# Side-chain replacements in a minibinder against the phosphatase TM_1254

The target, phosphorylated carbohydrates phosphatase TM_1254 from Arachnia (possibly one domain of it): MEQRRLRAVLWDFDGTLVNSEPMWIEHEKDMLARHGASWPEEQFKAQIGEPATVTAQRISESCAGAITVAQAYEELHARICARFEAGEIPFLPGARELLTDIRAHGVPCAMYTSSNKRIMSVIARVVPEFEFIVDGDDVKNPKPDPEGYLQAMRRLGVGPEEVVIIEDSVPGTDAASATGAVVLAVPLLGRPGAAPRRVLREGGLTGLDFAGLEKIWRNQW

The starting 66-residue minibinder: PRYDFASSSGSGSSGGFTIAEVLQVLEELLEMYEEAVAAGDLERARDIFELMILFYREYLRLKRQQ

Predicted structure:
Amino acid sequence: MEQRRLRAVLWDFDGTLVNSEPMWIEHEKDMLARHGASWPEEQFKAQIGEPATVTAQRISESCAGAITVAQAYEELHARICARFEAGEIPFLPGARELLTDIRAHGVPCAMYTSSNKRIMSVIARVVPEFEFIVDGDDVKNPKPDPEGYLQAMRRLGVGPEEVVIIEDSVPGTDAASATGAVVLAVPLLGRPGAAPRRVLREGGLTGLDFAGLEKIWRNQW
Amino acid sequence: PRYDFASSSGSGSSGGFTIAEVLQVLEELLEMYEEAVAAGDLERARDIFELMILFYREYLRLKRQQ
């Protein structure tokens, strides 16, 4: 008797599993203040989605070189990594609960993220529920290219019809949809449009368990 | 999301580093590395070394565009 089943769940990191941006902004504010500088609140928000090297450069410039670009970059990453290493993971509501419940049902999880290997090496140690993490340094073609999600599927030995991909962003959901898999879209900042087998869930992951996720997946086939 | 360097595609960012800026950061990292080694802080020295590799790869990428 042949019966199709949900064999794996693939996750994005920022905006889906965690929201790390308040943590980055906290450290940026502290670094500026220690050197007698400050930014308007809108400038901190403007760093979201910019390269971390550019943010480090802007900090150095705002401090008149009292802290170098290298020092700013290293301090920000070291402080974020130290907090993650200590178990301070800013999980979005419902995300940890869903991850735990998926694993309790014996279904493997893997991650694909744009974040760099330094940060994700820490996450891999402190959030061991993931079989592996494909990070931004592992792909040639970033989101919205499906490369990273396809790489994760190959490593798990599953096809797109056997997985759900959880994503929050327009480029992330486009990457996910390009694989042909079911996509659970949980928007945080942007709003993904309609696409085949894409299910929009307002309010994020709160109240969702594995049974609910499996039902979402099954309804798309 | 916080990634490391501006992409040539789709980013729209004007804040990419020049070759001169990458070389300056590499000089700063070398000083930090030497300080960490001298202090016996081997974990910090390793982290800085990995960052030097990251910026050196960016230097090579930018050189190929010349």
């Amino acid at each position: 008797m042949e019966q199709r089943r949900l064999r794996a769940v693939l996750w994005d990191f920022d905006g889906t599993l965690v929201n790390s941006e308040p943590m980055w902004i906290e450290h940026e504010k502290d670094m500026l203040a220690r050197h007698g500088a400050s930014w308007p609140e809108e400038q901190f928000k403007a760093q979201i989605g910019e390269p971390a090297t550019v943010t480090a450069q802007r900090i150095s410039e705002s401090c008149a070189g009292a802290i170098t670009v290298a020092q700013a970059y290293e301090e920000l990453h070291a402080r974020i990594c130290a907090r993650f290493e200590a178990g301070e993971i800013p999980f979005l509501p419902g995300a940890r609960e869903l991850l735990t419940d998926i694993r309790a049902h014996g279904v493997p999880c893997a991650m694909y993220t744009s974040s760099n290997k330094r940060i994700m090496s820490v996450i891999a140690r402190v959030v061991p529920e993931f079989e592996f993490i494909v990070d931004g340094d592992d792909v040639k073609n970033p989101k919205p290219d499906p490369e990273g999600y396809l790489q994760a599927m190959r490593r798990l030995g599953v096809g797109p019809e056997e997985v759900v991909i959880i994503e929050d962003s327009v480029p992330g959901t486009d990457a996910a949809s390009a694989t042909g898999a079911v996509v659970l879209a949980v928007p945080l900042l942007g709003r993904p449009g309609a696409a085949p087998r894409r299910v929009l869930r307002e309010g994020g992951l709160t109240g969702l368990d594995f049974a609910g996720l499996e039902k979402i997946w099954r309804n798309q086939w | 999301p916080r990634y490391d360097f501006a992409s040539s595609s789709g980013s729209g960012s004007s804040g990419g580093f020049t070759i001169a800026e990458v070389l300056q950061v590499l000089e700063e990292l070398l000083e930090m590395y030497e300080e960490a080694v001298a202090a016996g802080d081997l974990e910090r020295a390793r982290d800085i070394f990995e960052l030097m590799i990251l910026f050196y790869r960016e230097y090579l990428r930018l050189k190929r565009q010349q």

The site combined an acidic patch around target Glu21 and Glu28, the stretch from Gly49 to Gln57, a helical face from Val69 to Glu74, and a region around Asn116 and Arg118. The binder laid its N-terminal loop along the first two, and its two helices mainly against the rest. Nothing here was measured: the structures are models, and every verdict on binding comes from a predicted interface score.

## R2N

With R2N, predicted affinity fell relative to the starting design. Binder Arg2 had rested against target Glu21, Trp24 and Gln47 and formed salt bridges with target Glu21 and Glu28. The short, neutral asparagine only grazed the surface, suggesting that this acidic patch favors a long, positive side chain.

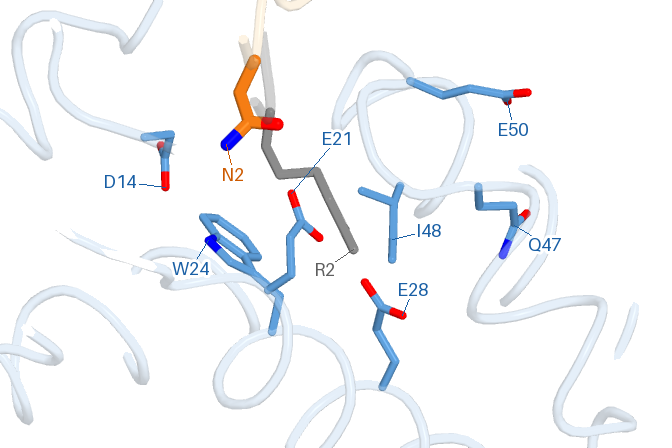
R2N with target Asp14, Glu21, Trp24, Glu28 and Gln47, showing the old side chain in gray, the new one in orange and target residues in blue. In every panel, a dashed line is a polar contact in that particular model; the text follows the consensus of the predictions, so the two can differ.

## D4E and M32S

This mutant was far inferior by the score. Binder Asp4 had hydrogen-bonded to target Tyr73 and Asn116 while its backbone held target Thr53, and binder Met32 had covered target Ala70, Gln71 and Glu74. No reliable pose emerged, so either the longer acid or the much smaller serine could have been responsible.

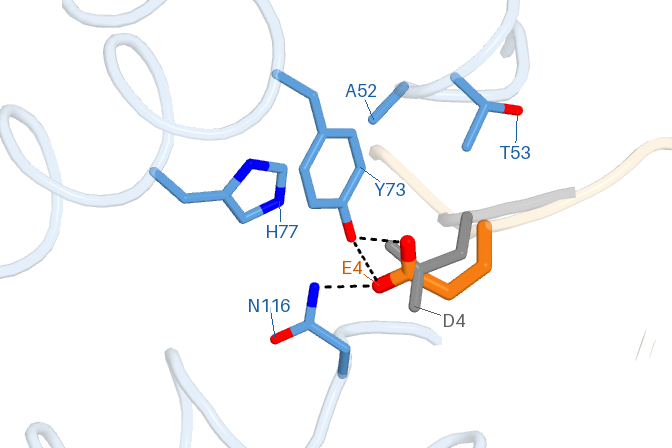
D4E with target Ala52, Thr53, Tyr73, His77 and Asn116.

## R2L and D47S

Predicted affinity decreased sharply for R2L with D47S. Binder Leu2 found contacts with target Phe13, Asp14, Trp24 and Ser115, plus a backbone hydrogen bond to Asn116, but could not replace the arginine's salt bridges. Binder Ser47 also gave up the aspartate's salt bridge to target Arg118. The added packing apparently did not make up for the lost charge pairs.

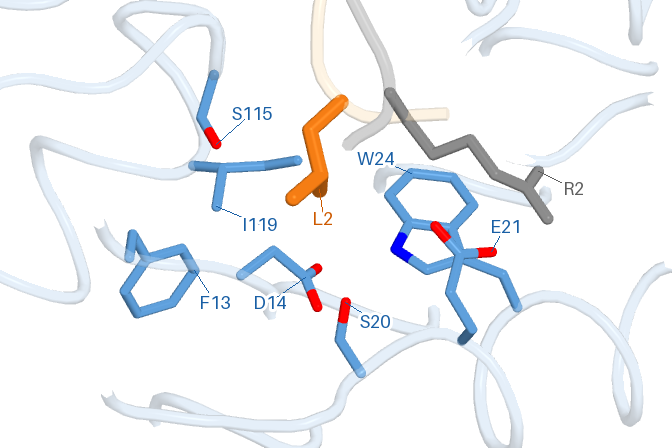
R2L with target Phe13, Asp14, Glu21, Trp24 and Ser115.

## L29F

L29F produced a large rise in predicted affinity and became the running best. In the binder's first helix, phenylalanine sat against target Ala70, just as leucine had. Nearby, binder Glu28 gained a hydrogen bond to the backbone of target Val69, binder Arg44 and Leu51 engaged target Glu74, and binder Asp47 no longer lay close to that like charge. The larger ring may have settled both helices better, though its own contacts do not explain the gain.

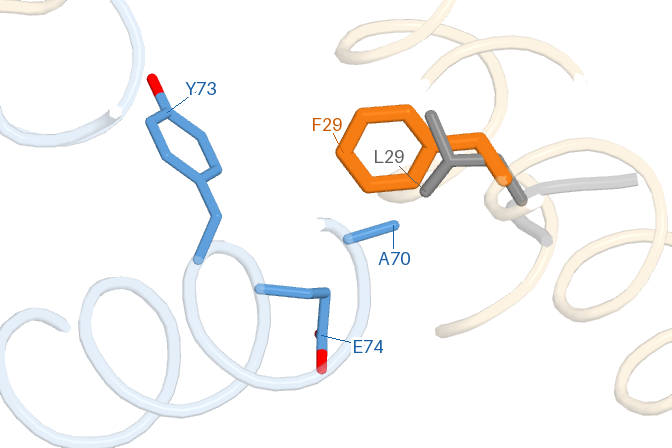
L29F with target Ala70, Tyr73 and Glu74.

## F5Y and M32Q

Against the new running best, this pair lowered predicted affinity steeply. Binder Phe5 had leaned on target Thr53, and binder Met32 on target Ala70, Gln71 and Glu74. Both replacements added polarity at packing positions, a plausible cost, but the mutant could not be placed with confidence and their effects cannot be separated.

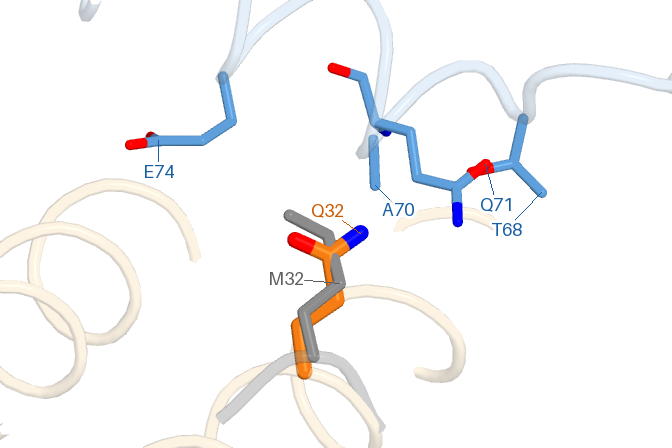
M32Q with target Thr68, Ala70, Gln71 and Glu74.

## S13D and M32E

The mutant carrying S13D and M32E was also much inferior by the score. Binder Ser13 had only brushed target Glu50, and Asp13 made no consistent contact. Binder Glu32 hydrogen-bonded to target Gln71 but lost methionine's packing on Ala70 and Glu74. Both replacements put negative charge near target glutamates, and either may have hurt.

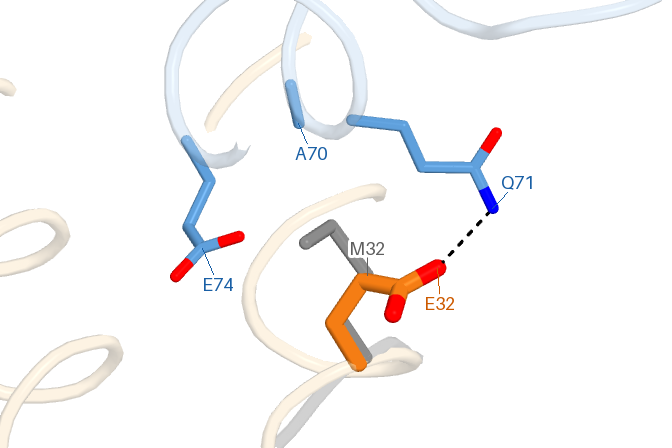
M32E with target Ala70, Gln71 and Glu74.

## F55L

On its own, F55L caused a large fall in predicted affinity. Phe55, in the binder's second helix, had lain against target Thr53 and Tyr73, and the leucine mutant had no dependable pose. Leucine is hydrophobic too, so the ring's size and flat shape probably mattered.

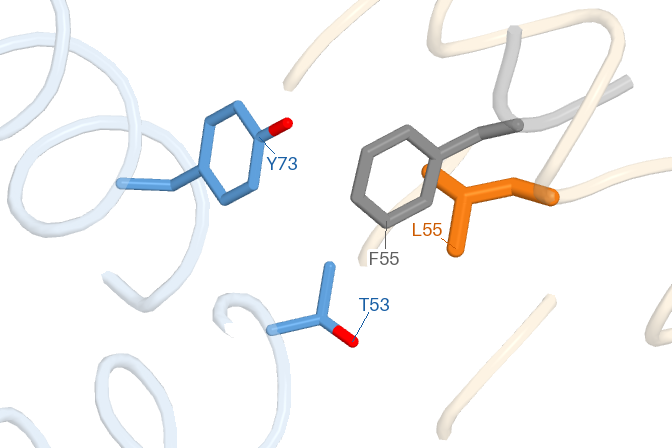
F55L with target Thr53 and Tyr73.

## E28L

Predicted affinity fell heavily with E28L. Binder Glu28 had touched target Thr68 and hydrogen-bonded to the backbone of Val69 and Ala70, at the start of a target helix. Exposed backbone NH groups at such a spot suit a carboxylate, and leucine cannot accept their hydrogen bonds. That is a likely explanation, although the mutant gave no trustworthy pose to check.

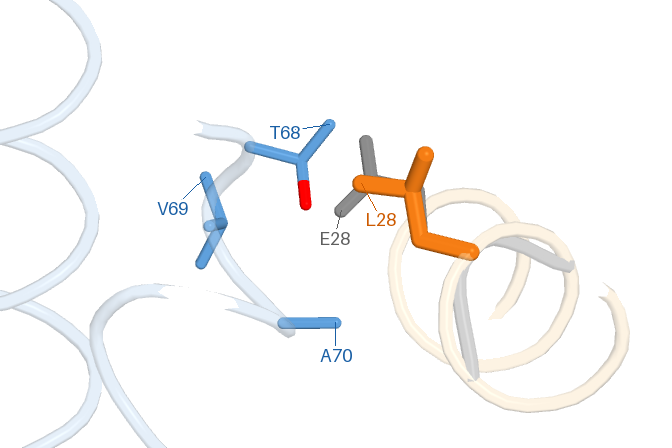
E28L, laid onto the earlier design's pose, with target Thr68, Val69 and Ala70.

## F17R

F17R was far inferior to the running best by the score. Phe17, in the binder's loop, had spread across target Thr53, Val54, Gln57 and Val69, whereas arginine kept only Thr53. Binder Glu21 also lost its hydrogen bond to target Gln57. A flexible, charged side chain seems a poor match for this largely nonpolar patch.

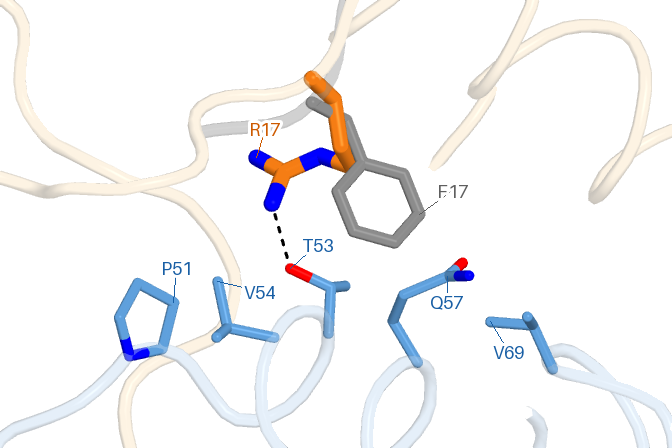
F17R with target Pro51, Thr53, Val54, Gln57 and Val69.

## F17Y

Adding just a hydroxyl, in F17Y, decreased predicted affinity greatly as well. Binder Tyr17 hydrogen-bonded to the backbone of target Thr53 and still packed against Thr53 and Gln57, but it left both valines. The bond from binder Glu21 to target Gln57 disappeared again. Taken with the arginine result, this suggests that covering the valines was worth more than a polar group here.

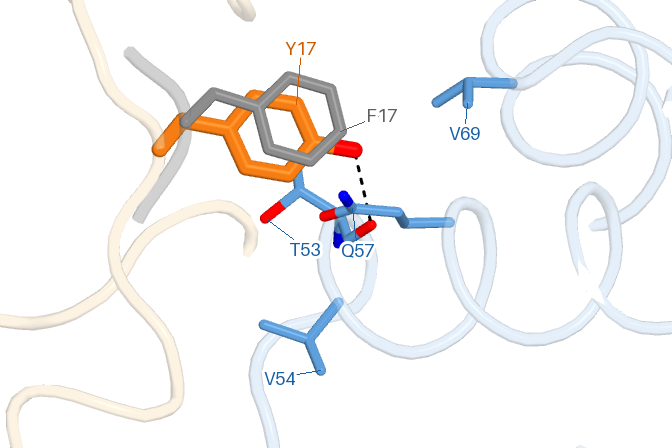
F17Y with target Thr53, Val54, Gln57 and Val69.

## V25L and F55M

Together, V25L and F55M brought a large decrease in predicted affinity. Binder Val25 had fitted against target Val69 and Ala70, and binder Phe55 against target Thr53 and Tyr73. The new arrangement was too uncertain to read. Losing the ring could suffice, as it did with F55L, so this says little about Leu25.

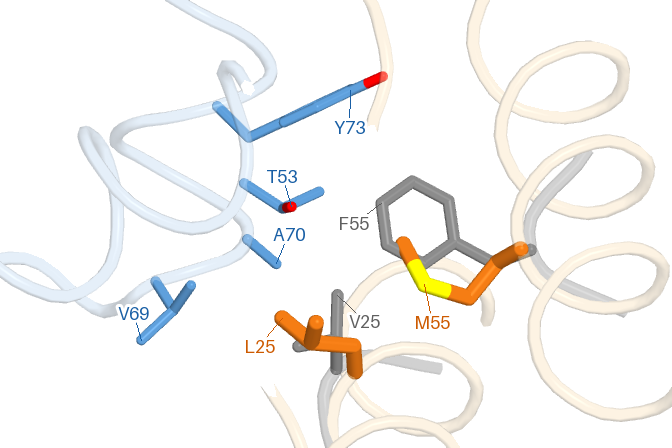
V25L and F55M with target Thr53, Val69, Ala70 and Tyr73.

## P1R and Y3F

Predicted affinity increased with P1R and Y3F, and both were carried forward in the running best. Binder Pro1 had made only glancing contacts. Arg1 took over the acidic patch, forming salt bridges with target Glu21 and Glu28 and packing against Trp24, Gln47 and Ala52. Binder Arg2 moved to a salt bridge with target Asp168 and a backbone hydrogen bond with Ser115.

Binder Phe3 lost tyrosine's hydrogen bond to target Gly49 and its contact with Ser114, but still lay along Gly49 to Pro51 and kept the backbone bond to Ala52. Having two arginines engaged is an appealing explanation, though neither replacement was tried alone.

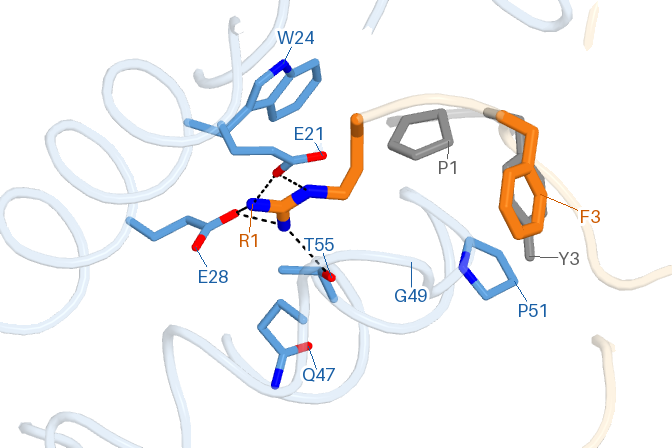
P1R and Y3F with target Glu21, Trp24, Glu28, Gln47, Gly49 and Pro51.

## D4E and R44K

This combination was inferior by the score to the updated running best. Binder Glu4 touched target Ser114 but lost aspartate's hydrogen bonds to Thr53, Tyr73 and Asn116. Binder Lys44 hardly reached target Glu74, arginine's salt-bridge partner. The pose shifted, and binder Arg1 traded target Glu21 for Asp168. Both replacements preserved charge, so side-chain geometry probably mattered in at least one.

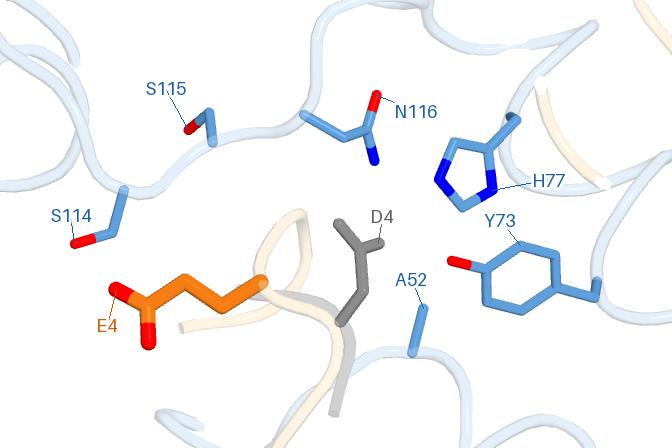
D4E with target Ala52, Tyr73, His77, Ser114, Ser115 and Asn116.

## F29Y and L54I

Predicted affinity dropped a long way with F29Y and L54I. In the running best, binder Phe29 and Leu54 both touched target Tyr73, and neither new residue did. Binder Tyr29 contacted target Glu74 and hydrogen-bonded to the Ala70 backbone, while binder Glu28 lost its own bond to that backbone and gained one to target Thr68. Binder Met32 came away from target Ala70 and Gln71, and binder Ile54 kept only target Asn116. Either replacement may have disturbed this packing.

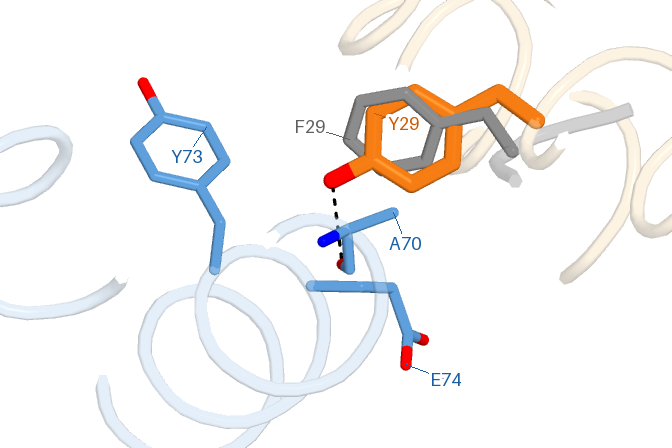
F29Y with target Ala70, Tyr73 and Glu74.

## R1H and G15W

For R1H with G15W, predicted affinity decreased. The pose moved, and binder His1 left the arginine's place by target Glu21 and Glu28 to hydrogen-bond with Asp14 and Asp168. Binder Arg2 returned to target Glu21 and gave up its Asp168 salt bridge. Binder Trp15 packed against target Thr53, where glycine had merely skimmed Val54. Having one arginine instead of two may explain the result, but a bulky residue in the glycine-rich loop could also have contributed.

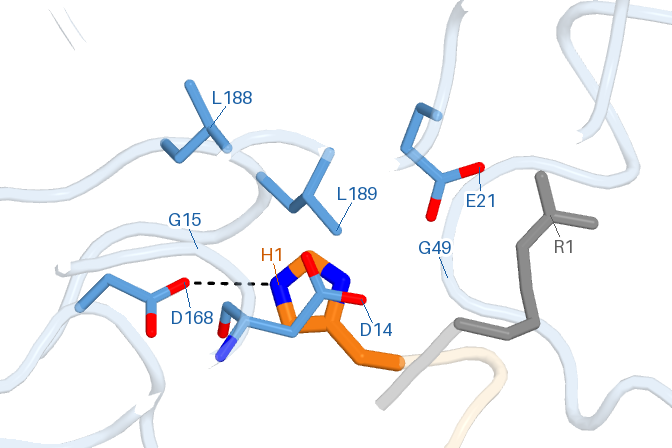
R1H, with the old binder laid onto the new pose, near target Asp14, Glu21, Asp168 and Leu189.

## F55L

Made in the background containing Arg1 and Phe3, F55L again sent predicted affinity far down. Binder Phe55 had still been packed against target Thr53 and Tyr73, and the leucine mutant once more lacked a reliable pose. The revised N-terminus apparently could not compensate for the missing ring.

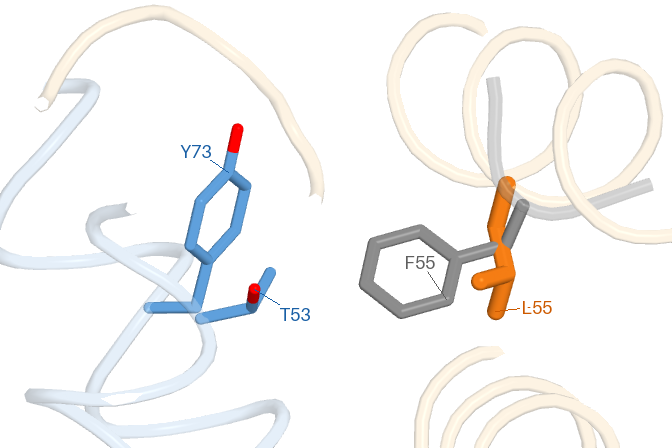
F55L with target Thr53 and Tyr73.

## The overall best design

The best design carried P1R, Y3F and L29F: RRFDFASSSGSGSSGGFTIAEVLQVLEEFLEMYEEAVAAGDLERARDIFELMILFYREYLRLKRQQ

It was far superior to the start by the score, and its interface was predicted with confidence.

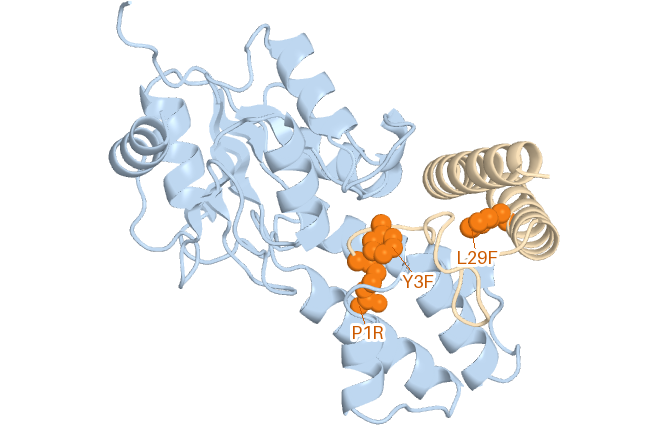
The final complex, with the target in pale blue, the binder in pale orange and the side chains that differ from the start as orange spheres.

## What this target wants from a binder

The predictions favor phenylalanine at three binder positions: 17 against target Thr53 and Val69, 29 against Ala70 and Tyr73, and 55 against Thr53 and Tyr73. They also favor binder Glu28 as a hydrogen-bond acceptor for the target backbone at Ala70. Single replacements support each of these choices.

At the N-terminus, the models favor long, positive side chains, with binder Arg1 facing target Glu21 and Glu28, and binder Arg2 facing target Asp168. Binder Phe3 and Asp4 then held the loop to target Ala52 and Thr53 through backbone hydrogen bonds. The case for keeping binder Asp4, Met32, Leu54 and the salt-bridging Arg44 and Asp47 is less direct, because each was replaced only alongside something else.

The predictions argue against removing those arginine charges, adding polarity at binder position 17, making position 28 hydrophobic or dropping the ring at position 55. Even conservative replacements such as F17Y and F55L were costly in the models, and a new hydrogen bond did not rescue a mutant that had lost its packing.